# Editing a minibinder against an Enterococcus toxin

The target is a toxin from Enterococcus.

Target sequence: MHLNKYWILEEIEKLFVEFGSDAINPYKIIKYSDIDLIETDLGNKTLGQTIHNKRCYVILINQNLSPSMKRFVLWHEIAHVRLHKGICTAAFRANNLSCMIYGIEAEANMFAIEMLTRTIDEQDLSDMSQFQIIEYLGLPHNLEHLVLQH

Starting binder: MSEEEEKEQEQREALKSIEKVVNRGSKDKEIKEVFRKLMEAHTKKIFSKDDKEKEEAKEDIKTFLKKLEELVKKIKNKPFKILFKFLKRMFLD

In silico complex, binder last:
Amino acid sequence: MHLNKYWILEEIEKLFVEFGSDAINPYKIIKYSDIDLIETDLGNKTLGQTIHNKRCYVILINQNLSPSMKRFVLWHEIAHVRLHKGICTAAFRANNLSCMIYGIEAEANMFAIEMLTRTIDEQDLSDMSQFQIIEYLGLPHNLEHLVLQH
Amino acid sequence: MSEEEEKEQEQREALKSIEKVVNRGSKDKEIKEVFRKLMEAHTKKIFSKDDKEKEEAKEDIKTFLKKLEELVKKIKNKPFKILFKFLKRMFLD
């Protein structure tokens, strides 16, 4: 059973309505949303985490991530703020990247991949398979099944 | 779980996450020790069955937050300055 991708796409549409073309830049979303961003050493097993109390949010990103992984993890943590408001989410661990097809972590991955996909020129994107999209974004192969249908 | 217990659990989870960052990222033993005492006082505030101990824990939290503020002002560690602002808001409401 596919997760409710309409809910994910609806939230993405709200971002573009709210922020216009700036919505494709995760750093602008973080700034405009009053989210504090900390890039620091989280060890070798943790990619990122969202911390919240009341209405205040801090996103932690592992400083050791490649540029492509950093953008992916930023969107993954932003997804928790946007889709999973008020839920204490676990740290995003490297061993949780594989083969998840439902649940809040899969939703966050789907959200992140879709936001990154929107940075690809439409002419290039129209000819790409899910595998090619993941390769283009510089992401791990096991995430291709989370690419939303175009 | 009551609404108050859910808020206390949320607070405790945030504190645990901050503690991991402080312990991994700080070479300042005094900051680590004051944060450990803050965690201990928070535990007493929530779980003690003695009203006097709970009130002492609330005052200890204020004391340790003030001491952390002084220590964090002296260092060049942007992550800790950001985390302290978040900590302050957590306890001042």
């Amino acid at each position: 059973m596919h997760l409710n991708k309409y809910w994910i796409l609806e939230e993405i549409e709200k971002l573009f309505v709210e922020f216009g073309s700036d919505a494709i830049n995760p750093y602008k979303i973080i700034k405009y949303s009053d989210i504090d961003l900390i890039e620091t050493d989280l060890g070798n097993k943790t990619l990122g985490q969202t911390i919240h109390n009341k209405r205040c949010y801090v996103i932690l990103i592992n400083q050791n991530l490649s540029p492509s992984m950093k953008r992916f993890v930023l969107w993954h943590e932003i997804a928790h703020v946007r889709l999973h408001k008020g839920i204490c989410t676990a740290a995003f661990r490297a061993n949780n990247l594989s083969c998840m097809i439902y649940g809040i972590e899969a939703e966050a991955n789907m959200f992140a991949i879709e936001m990154l996909t929107r940075t690809i020129d439409e002419q290039d994107l129209s000819d790409m398979s899910q595998f090619q999209i993941i390769e283009y974004l510089g992401l791990p192969h096991n995430l291709e099944h989370l690419v939303l249908q175009h | 779980m009551s609404e108050e217990e859910e808020k206390e659990q949320e607070q405790r989870e945030a504190l645990k996450s901050i503690e991991k960052v402080v312990n991994r990222g700080s070479k300042d033993k005094e900051i680590k020790e004051v944060f450990r005492k803050l965690m201990e006082a928070h535990t007493k505030k929530i779980f003690s069955k003695d009203d006097k101990e709970k009130e002492e824990a609330k005052e200890d939290i204020k004391t340790f937050l003030k001491k952390l503020e002084e220590l964090v002002k002296k260092i060049k560690n942007k992550p800790f300055k950001i985390l302290f602002k978040f900590l302050k808001r957590m306890f001042l409401d």

All structures and outcomes here are computed, not measured, so every effect on binding is a prediction untested by experiment.

## 1. R89F and D93Y

Carrying R89F and D93Y, the binder is probably weaker than the baseline (the best design so far, here the starting one). Binder Arg89, in helix 4, forms a salt bridge with target Asp36 and rests against Cys56, while binder Asp93, at the tail, pairs with target Lys54. Phe89 only grazes target Asn53, and Tyr93 finds no lasting partner. The lost charge pairing is a likely cause.

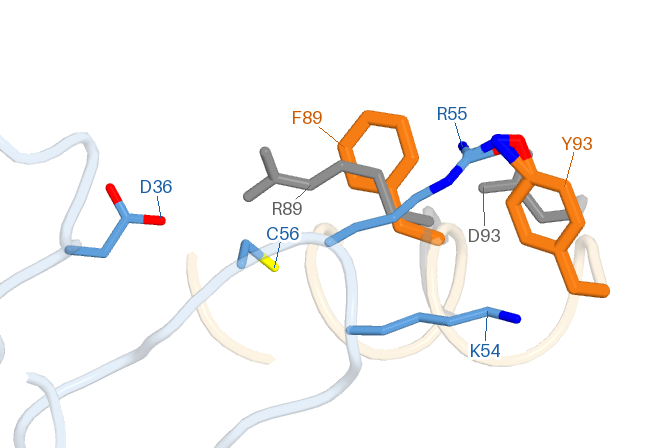
R89F and D93Y near target Asp36, Lys54 and Cys56, with old side chains gray, new ones orange and target residues blue. Here and below, any dashes link polar atoms that lie close in one sampled model; only those that persist from model to model count as bonds in the text.

## 2. R24Q and L83F

When introduced into this binder, R24Q and L83F are predicted to impair binding severely. In the baseline, Arg24 in helix 1 lies along the target loop of Asp41, Leu42 and Gly43, and Leu83 in helix 4 meets target Ile38. The variant has no reliable modeled placement, so contacts cannot tell us which edit matters.

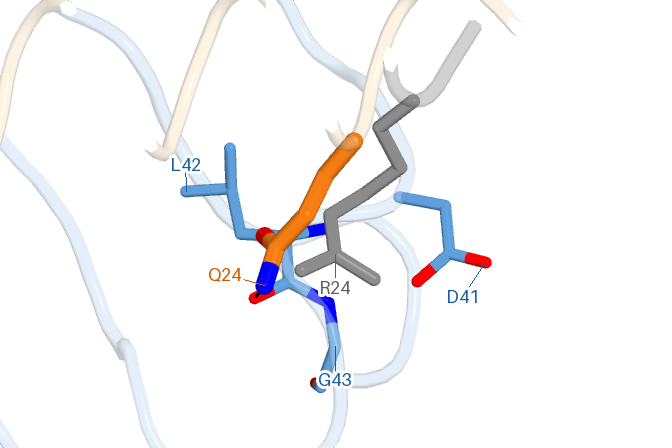
R24Q beside target Asp41, Leu42 and Gly43.

## 3. L83Y

After L83Y, the binder is expected to hold the target far more loosely than the baseline does. Again, no trustworthy complex emerges, this time from a single edit. An aromatic ring may be too bulky where binder Leu83 meets target Ile38, which would also fit the Phe83 variant.

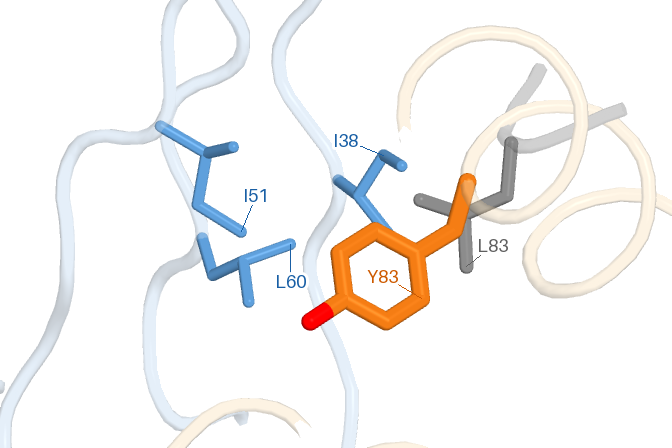
L83Y with target Ile38, Ile51 and Leu60.

## 4. A14N and L92A

With A14N and L92A, the binder is probably stronger, and this variant becomes the baseline. Binder Ala14, in helix 1, hardly reaches target Ile51 and His52, whereas the Asn14 amide hydrogen-bonds to the His52 backbone. Binder position 92 has no consistent target contact before or after.

Elsewhere, binder Ile18 settles against target Ile51 and binder Lys85 pairs with target Asp36, while binder Glu10 lets go of target Asn53 and the Lys54 backbone. The Asn14 bond is a plausible contributor, but the edits are not tested separately.

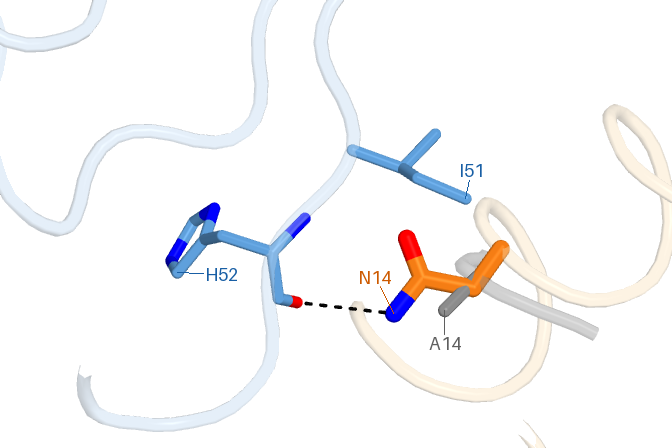
A14N beside target Ile51 and His52.

## 5. V21F and K85Y

Introducing V21F and K85Y is predicted to weaken binding greatly. Binder Val21, in helix 1, lightly brushes target Thr40, Leu42 and Leu60. Phe21 instead lies against target Ile51, Asn53, Cys56 and Val58, because the binder docks differently. Binder Tyr85, in helix 4, loses the salt bridge to target Asp36. The larger ring at 21 may not fit the original arrangement.

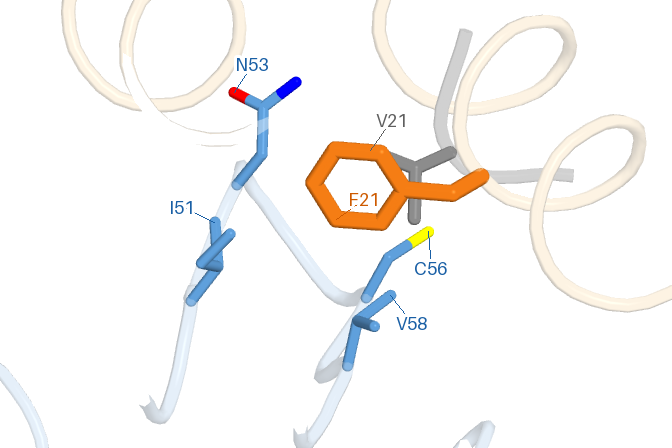
V21F with target Ile51, Asn53, Cys56 and Val58, the old binder superimposed on the new pose.

## 6. R24H and F86L

After R24H and F86L, the modeled grip is much looser than the baseline's. Binder His24 touches the same target loop as Arg24. Binder Phe86, in helix 4, covers target Ile51, His52, Asn53 and Val58, but Leu86 keeps only Ile51 and Asn53. Reduced coverage of this partly hydrophobic strand surface may explain the drop, although His24 could contribute.

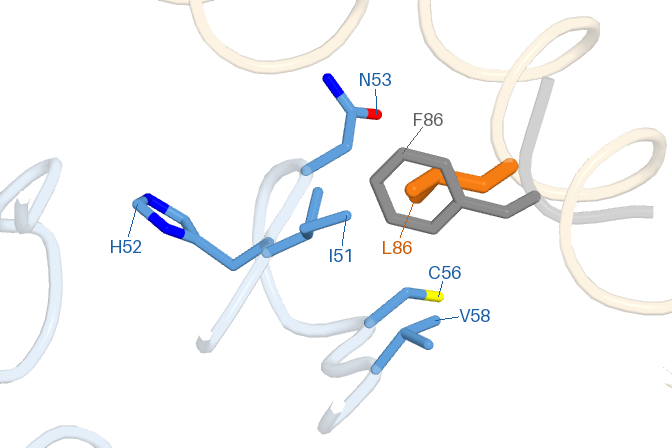
F86L against target Ile51, His52, Asn53, Cys56 and Val58.

## 7. P79N

Carrying P79N, the binder is probably stronger than the baseline, and the edit is kept. Both Pro79 and Asn79, in helix 4, sit against target Ile38. The gains are elsewhere: binder Val21 now meets target Leu60, and binder Ile82 meets target Val58. Removing the rigid proline may let the helices seat more closely on these hydrophobic residues.

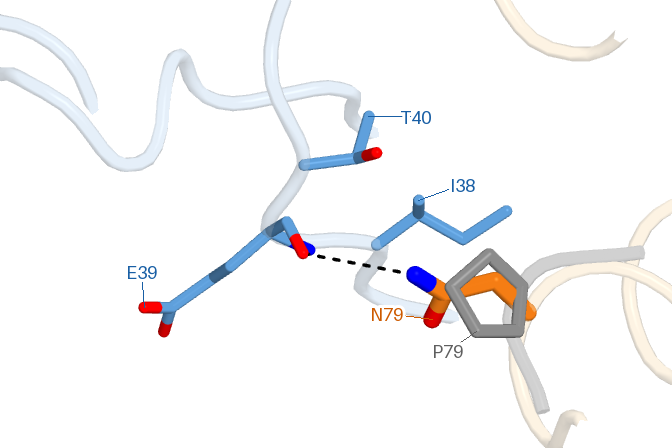
P79N near target Ile38, Glu39 and Thr40.

## 8. R24N and K85L

When introduced together, R24N and K85L are predicted to impair binding. Binder Asn24 contacts target Asp41 and hydrogen-bonds to its backbone, but gives up Arg24's contact with Leu42 and Gly43. Binder Leu85 cannot pair with target Asp36. Binder Lys20 gains a hydrogen bond to target Thr46, while binder Ser17 loses its bond to target Gln49. The new bonds apparently do not repay the losses.

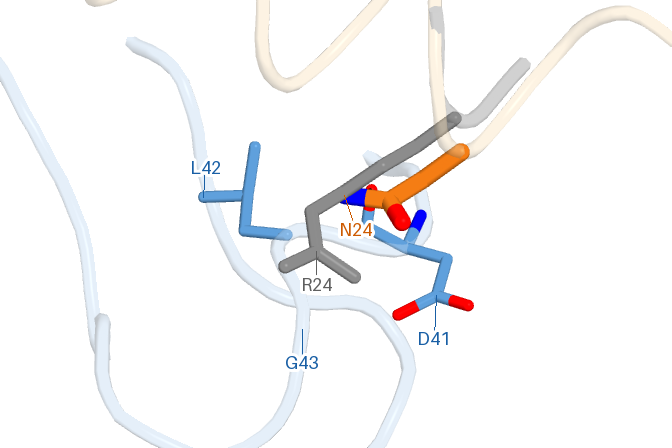
R24N beside target Asp41, Leu42 and Gly43.

## 9. N14L and M90Y

After N14L and M90Y, the binder is expected to hold on far more loosely than the baseline. Binder Leu14 leans on target Ile51, but its side chain cannot hydrogen-bond to the His52 backbone. Binder Tyr90, in helix 4, touches target Asn53 just as Met90 does. Binder Glu10 also loses target His52, so weaker polar anchoring of helix 1 is one possible cause.

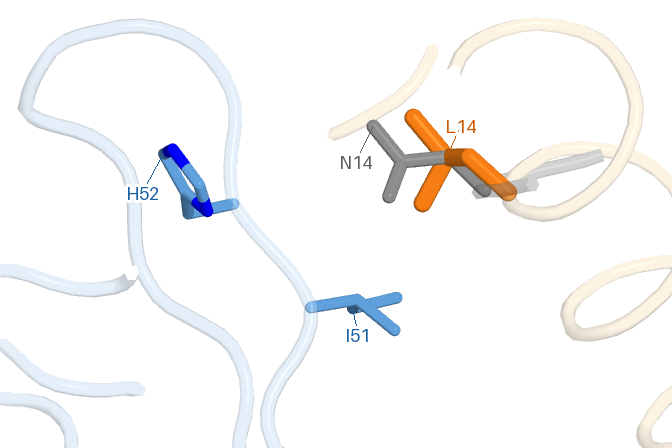
N14L beside target Ile51 and His52.

## 10. F86V

Carrying F86V, the binder is probably much weaker than the baseline. Val86 only skims the target strands that Phe86 covers. Binder Ile18 and Val21 also lose target Ile51 and Leu60, respectively. This edit stands alone, so it shows that position 86 matters, presumably because its broad ring helps seat the rest of the interface.

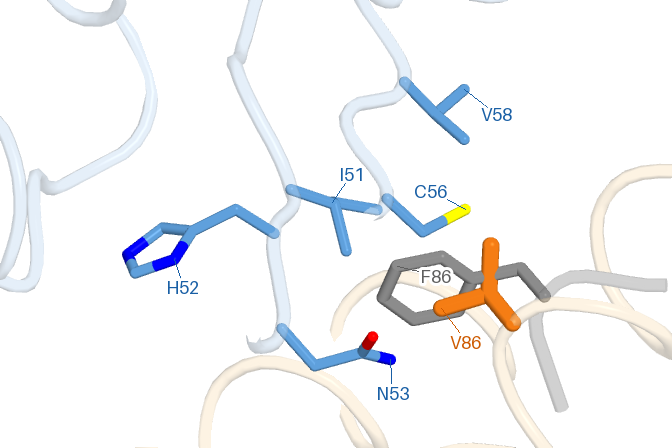
F86V facing target Ile51, His52, Asn53, Cys56 and Val58.

## 11. S17N and R24Q

Introducing S17N and R24Q sharply impairs predicted binding. Binder Asn17, in helix 1, keeps Ser17's hydrogen bond to target Gln49. Binder Gln24 trades contact with target Leu42 and Gly43 for hydrogen bonds to Thr40 and the Asp41 backbone. The binder shifts, and its Glu10 loses target His52. Either edit could be displacing helix 1.

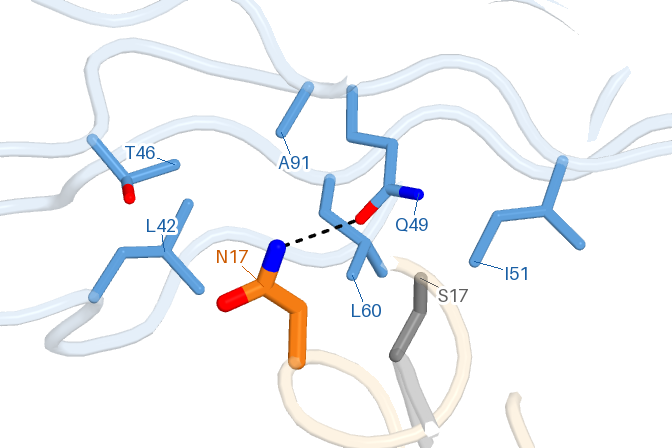
S17N near target Gln49, Thr46 and Ile51.

## 12. E10H and L83I

After E10H and L83I, the binder is predicted to hold on more tightly, giving a new baseline. In helix 1, binder Glu10 touches and hydrogen-bonds to target His52. His10 bonds to the His52 backbone and lays its ring against both His52 and Cys88. Binder Ile83 keeps the contact with target Ile38 without aromatic bulk, and binder Arg24 gains a salt bridge to target Asp41. Either edit, or both, may account for the improvement.

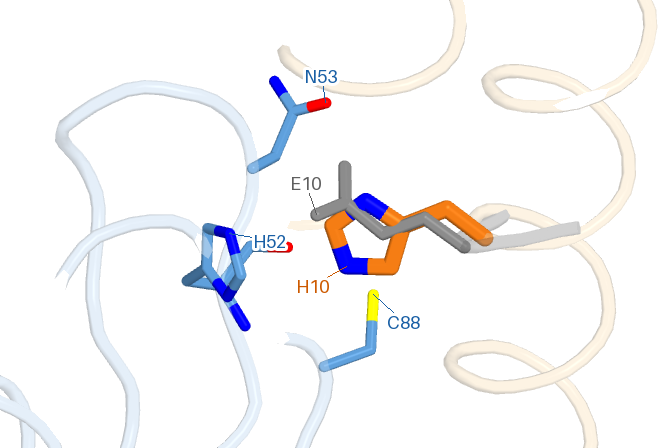
E10H near target His52, Asn53 and Cys88.

## 13. F86M and D93E

With F86M and D93E, the binder is probably far weaker than the baseline. Binder Met86 still reaches target Ile51, His52 and Val58, and swaps Asn53 for Cys56, but a flexible chain may fill this site less well than a ring. Binder Asp93 hydrogen-bonds to target Asn53 and pairs with Lys54, whereas the longer Glu93 scarcely reaches Lys54 despite having the same charge. Binder Ile18 and Arg24 also lose target Ile51 and Asp41, respectively.

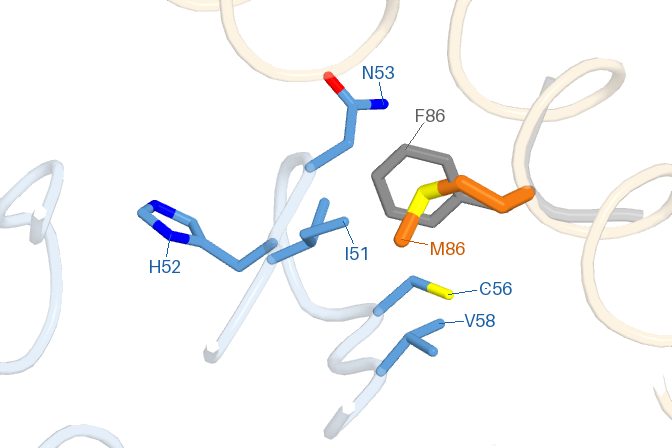
F86M against target Ile51, His52, Asn53, Cys56 and Val58.

## 14. I18K and D93E

When introduced into the baseline, I18K and D93E are predicted to impair binding severely. The model cannot place this variant with confidence, so any explanation is tentative. Lys18 would put a charge where binder Ile18, in helix 1, meets hydrophobic target Ile51, and Glu93 may again miss Asp93's partners.

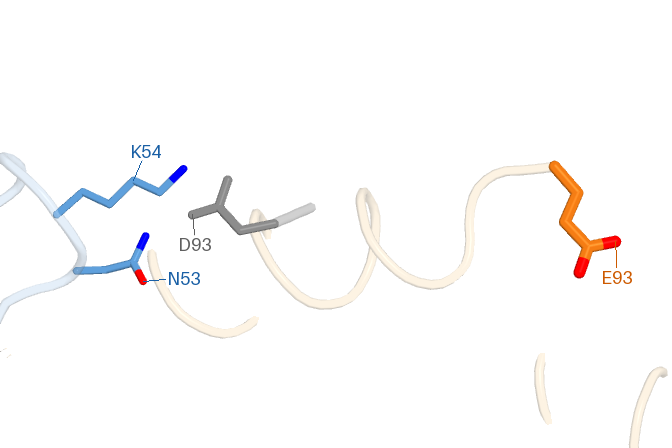
D93E near target Asn53 and Lys54, the variant superimposed on the earlier design's pose.

## 15. K85A

After K85A, the binder is expected to hold on about as tightly as the baseline, which stays unchanged. Binder Ala85 loses the salt bridge to target Asp36 and makes no replacement contact. That bridge therefore seems dispensable here, which points suspicion toward V21F and R24N in variants 5 and 8, although tyrosine and leucine need not behave like alanine.

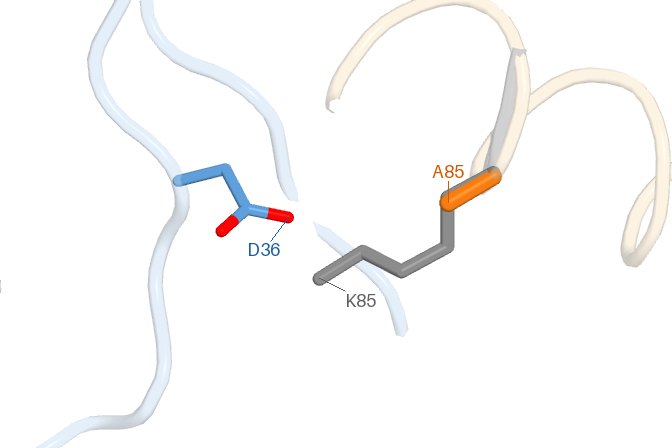
K85A opposite target Asp36.

## 16. E19K

Carrying E19K, the binder is probably no different in strength from the baseline, and the edit is not kept. Neither Glu19 nor Lys19, in helix 1, has a persistent target contact, which likely explains why reversing the charge matters so little.

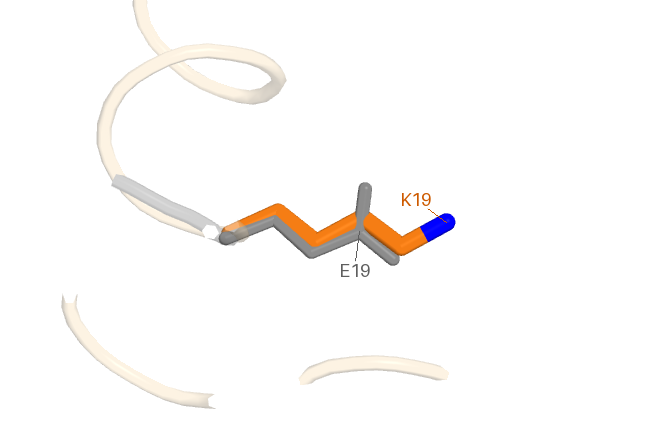
E19K, with no target residue close enough to draw.

## The final design and what the target wants

The best design is variant 12, carrying E10H, A14N, P79N, L83I and L92A. It is predicted to bind far better than the starting binder, with a confidently modeled interface.

Final binder: MSEEEEKEQHQRENLKSIEKVVNRGSKDKEIKEVFRKLMEAHTKKIFSKDDKEKEEAKEDIKTFLKKLEELVKKIKNKNFKIIFKFLKRMFAD

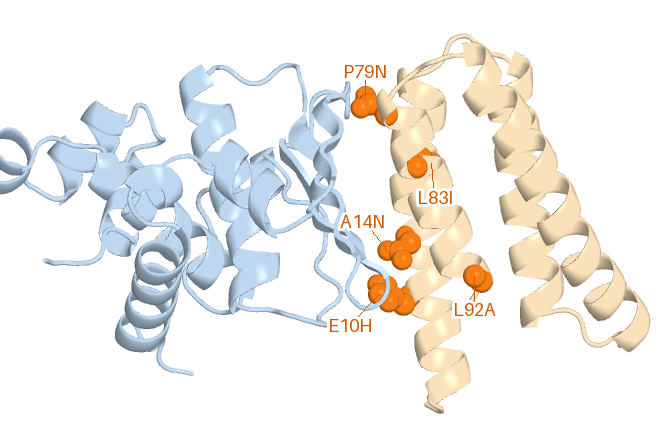
The final complex, with the target pale blue, the binder pale orange and side chains that differ from the start as orange spheres.

The predictions favor a hydrophobic center on the target's strands. Binder Phe86 covers target Ile51 through Asn53 and Val58, and every replacement tried belongs to a variant predicted to be much weaker. Aliphatic side chains suit the surroundings: binder Ile18 against target Ile51, Val21 against Leu60, and Ile82 and Ile83 against Ile38. Asparagine is preferred to proline at binder position 79, where it also bonds to the target Glu39 backbone in the final model.

Around that center, the models favor polar groups of the right reach. Binder His10 and Asn14 bond to the target His52 backbone, Ser17 bonds to target Gln49, Arg24 lies along target Asp41 through Gly43, and Asp93 meets target Asn53 and Lys54. Support for these choices comes from paired edits, so it is less direct.

The predictions argue most clearly against shrinking binder Phe86 or putting an aromatic ring at 83. More tentatively, they disfavor bulk at 21, charge at 18, and replacing Arg24 or Asp93. Binder positions 19 and 85 tolerate lysine and alanine, respectively, with no predicted gain.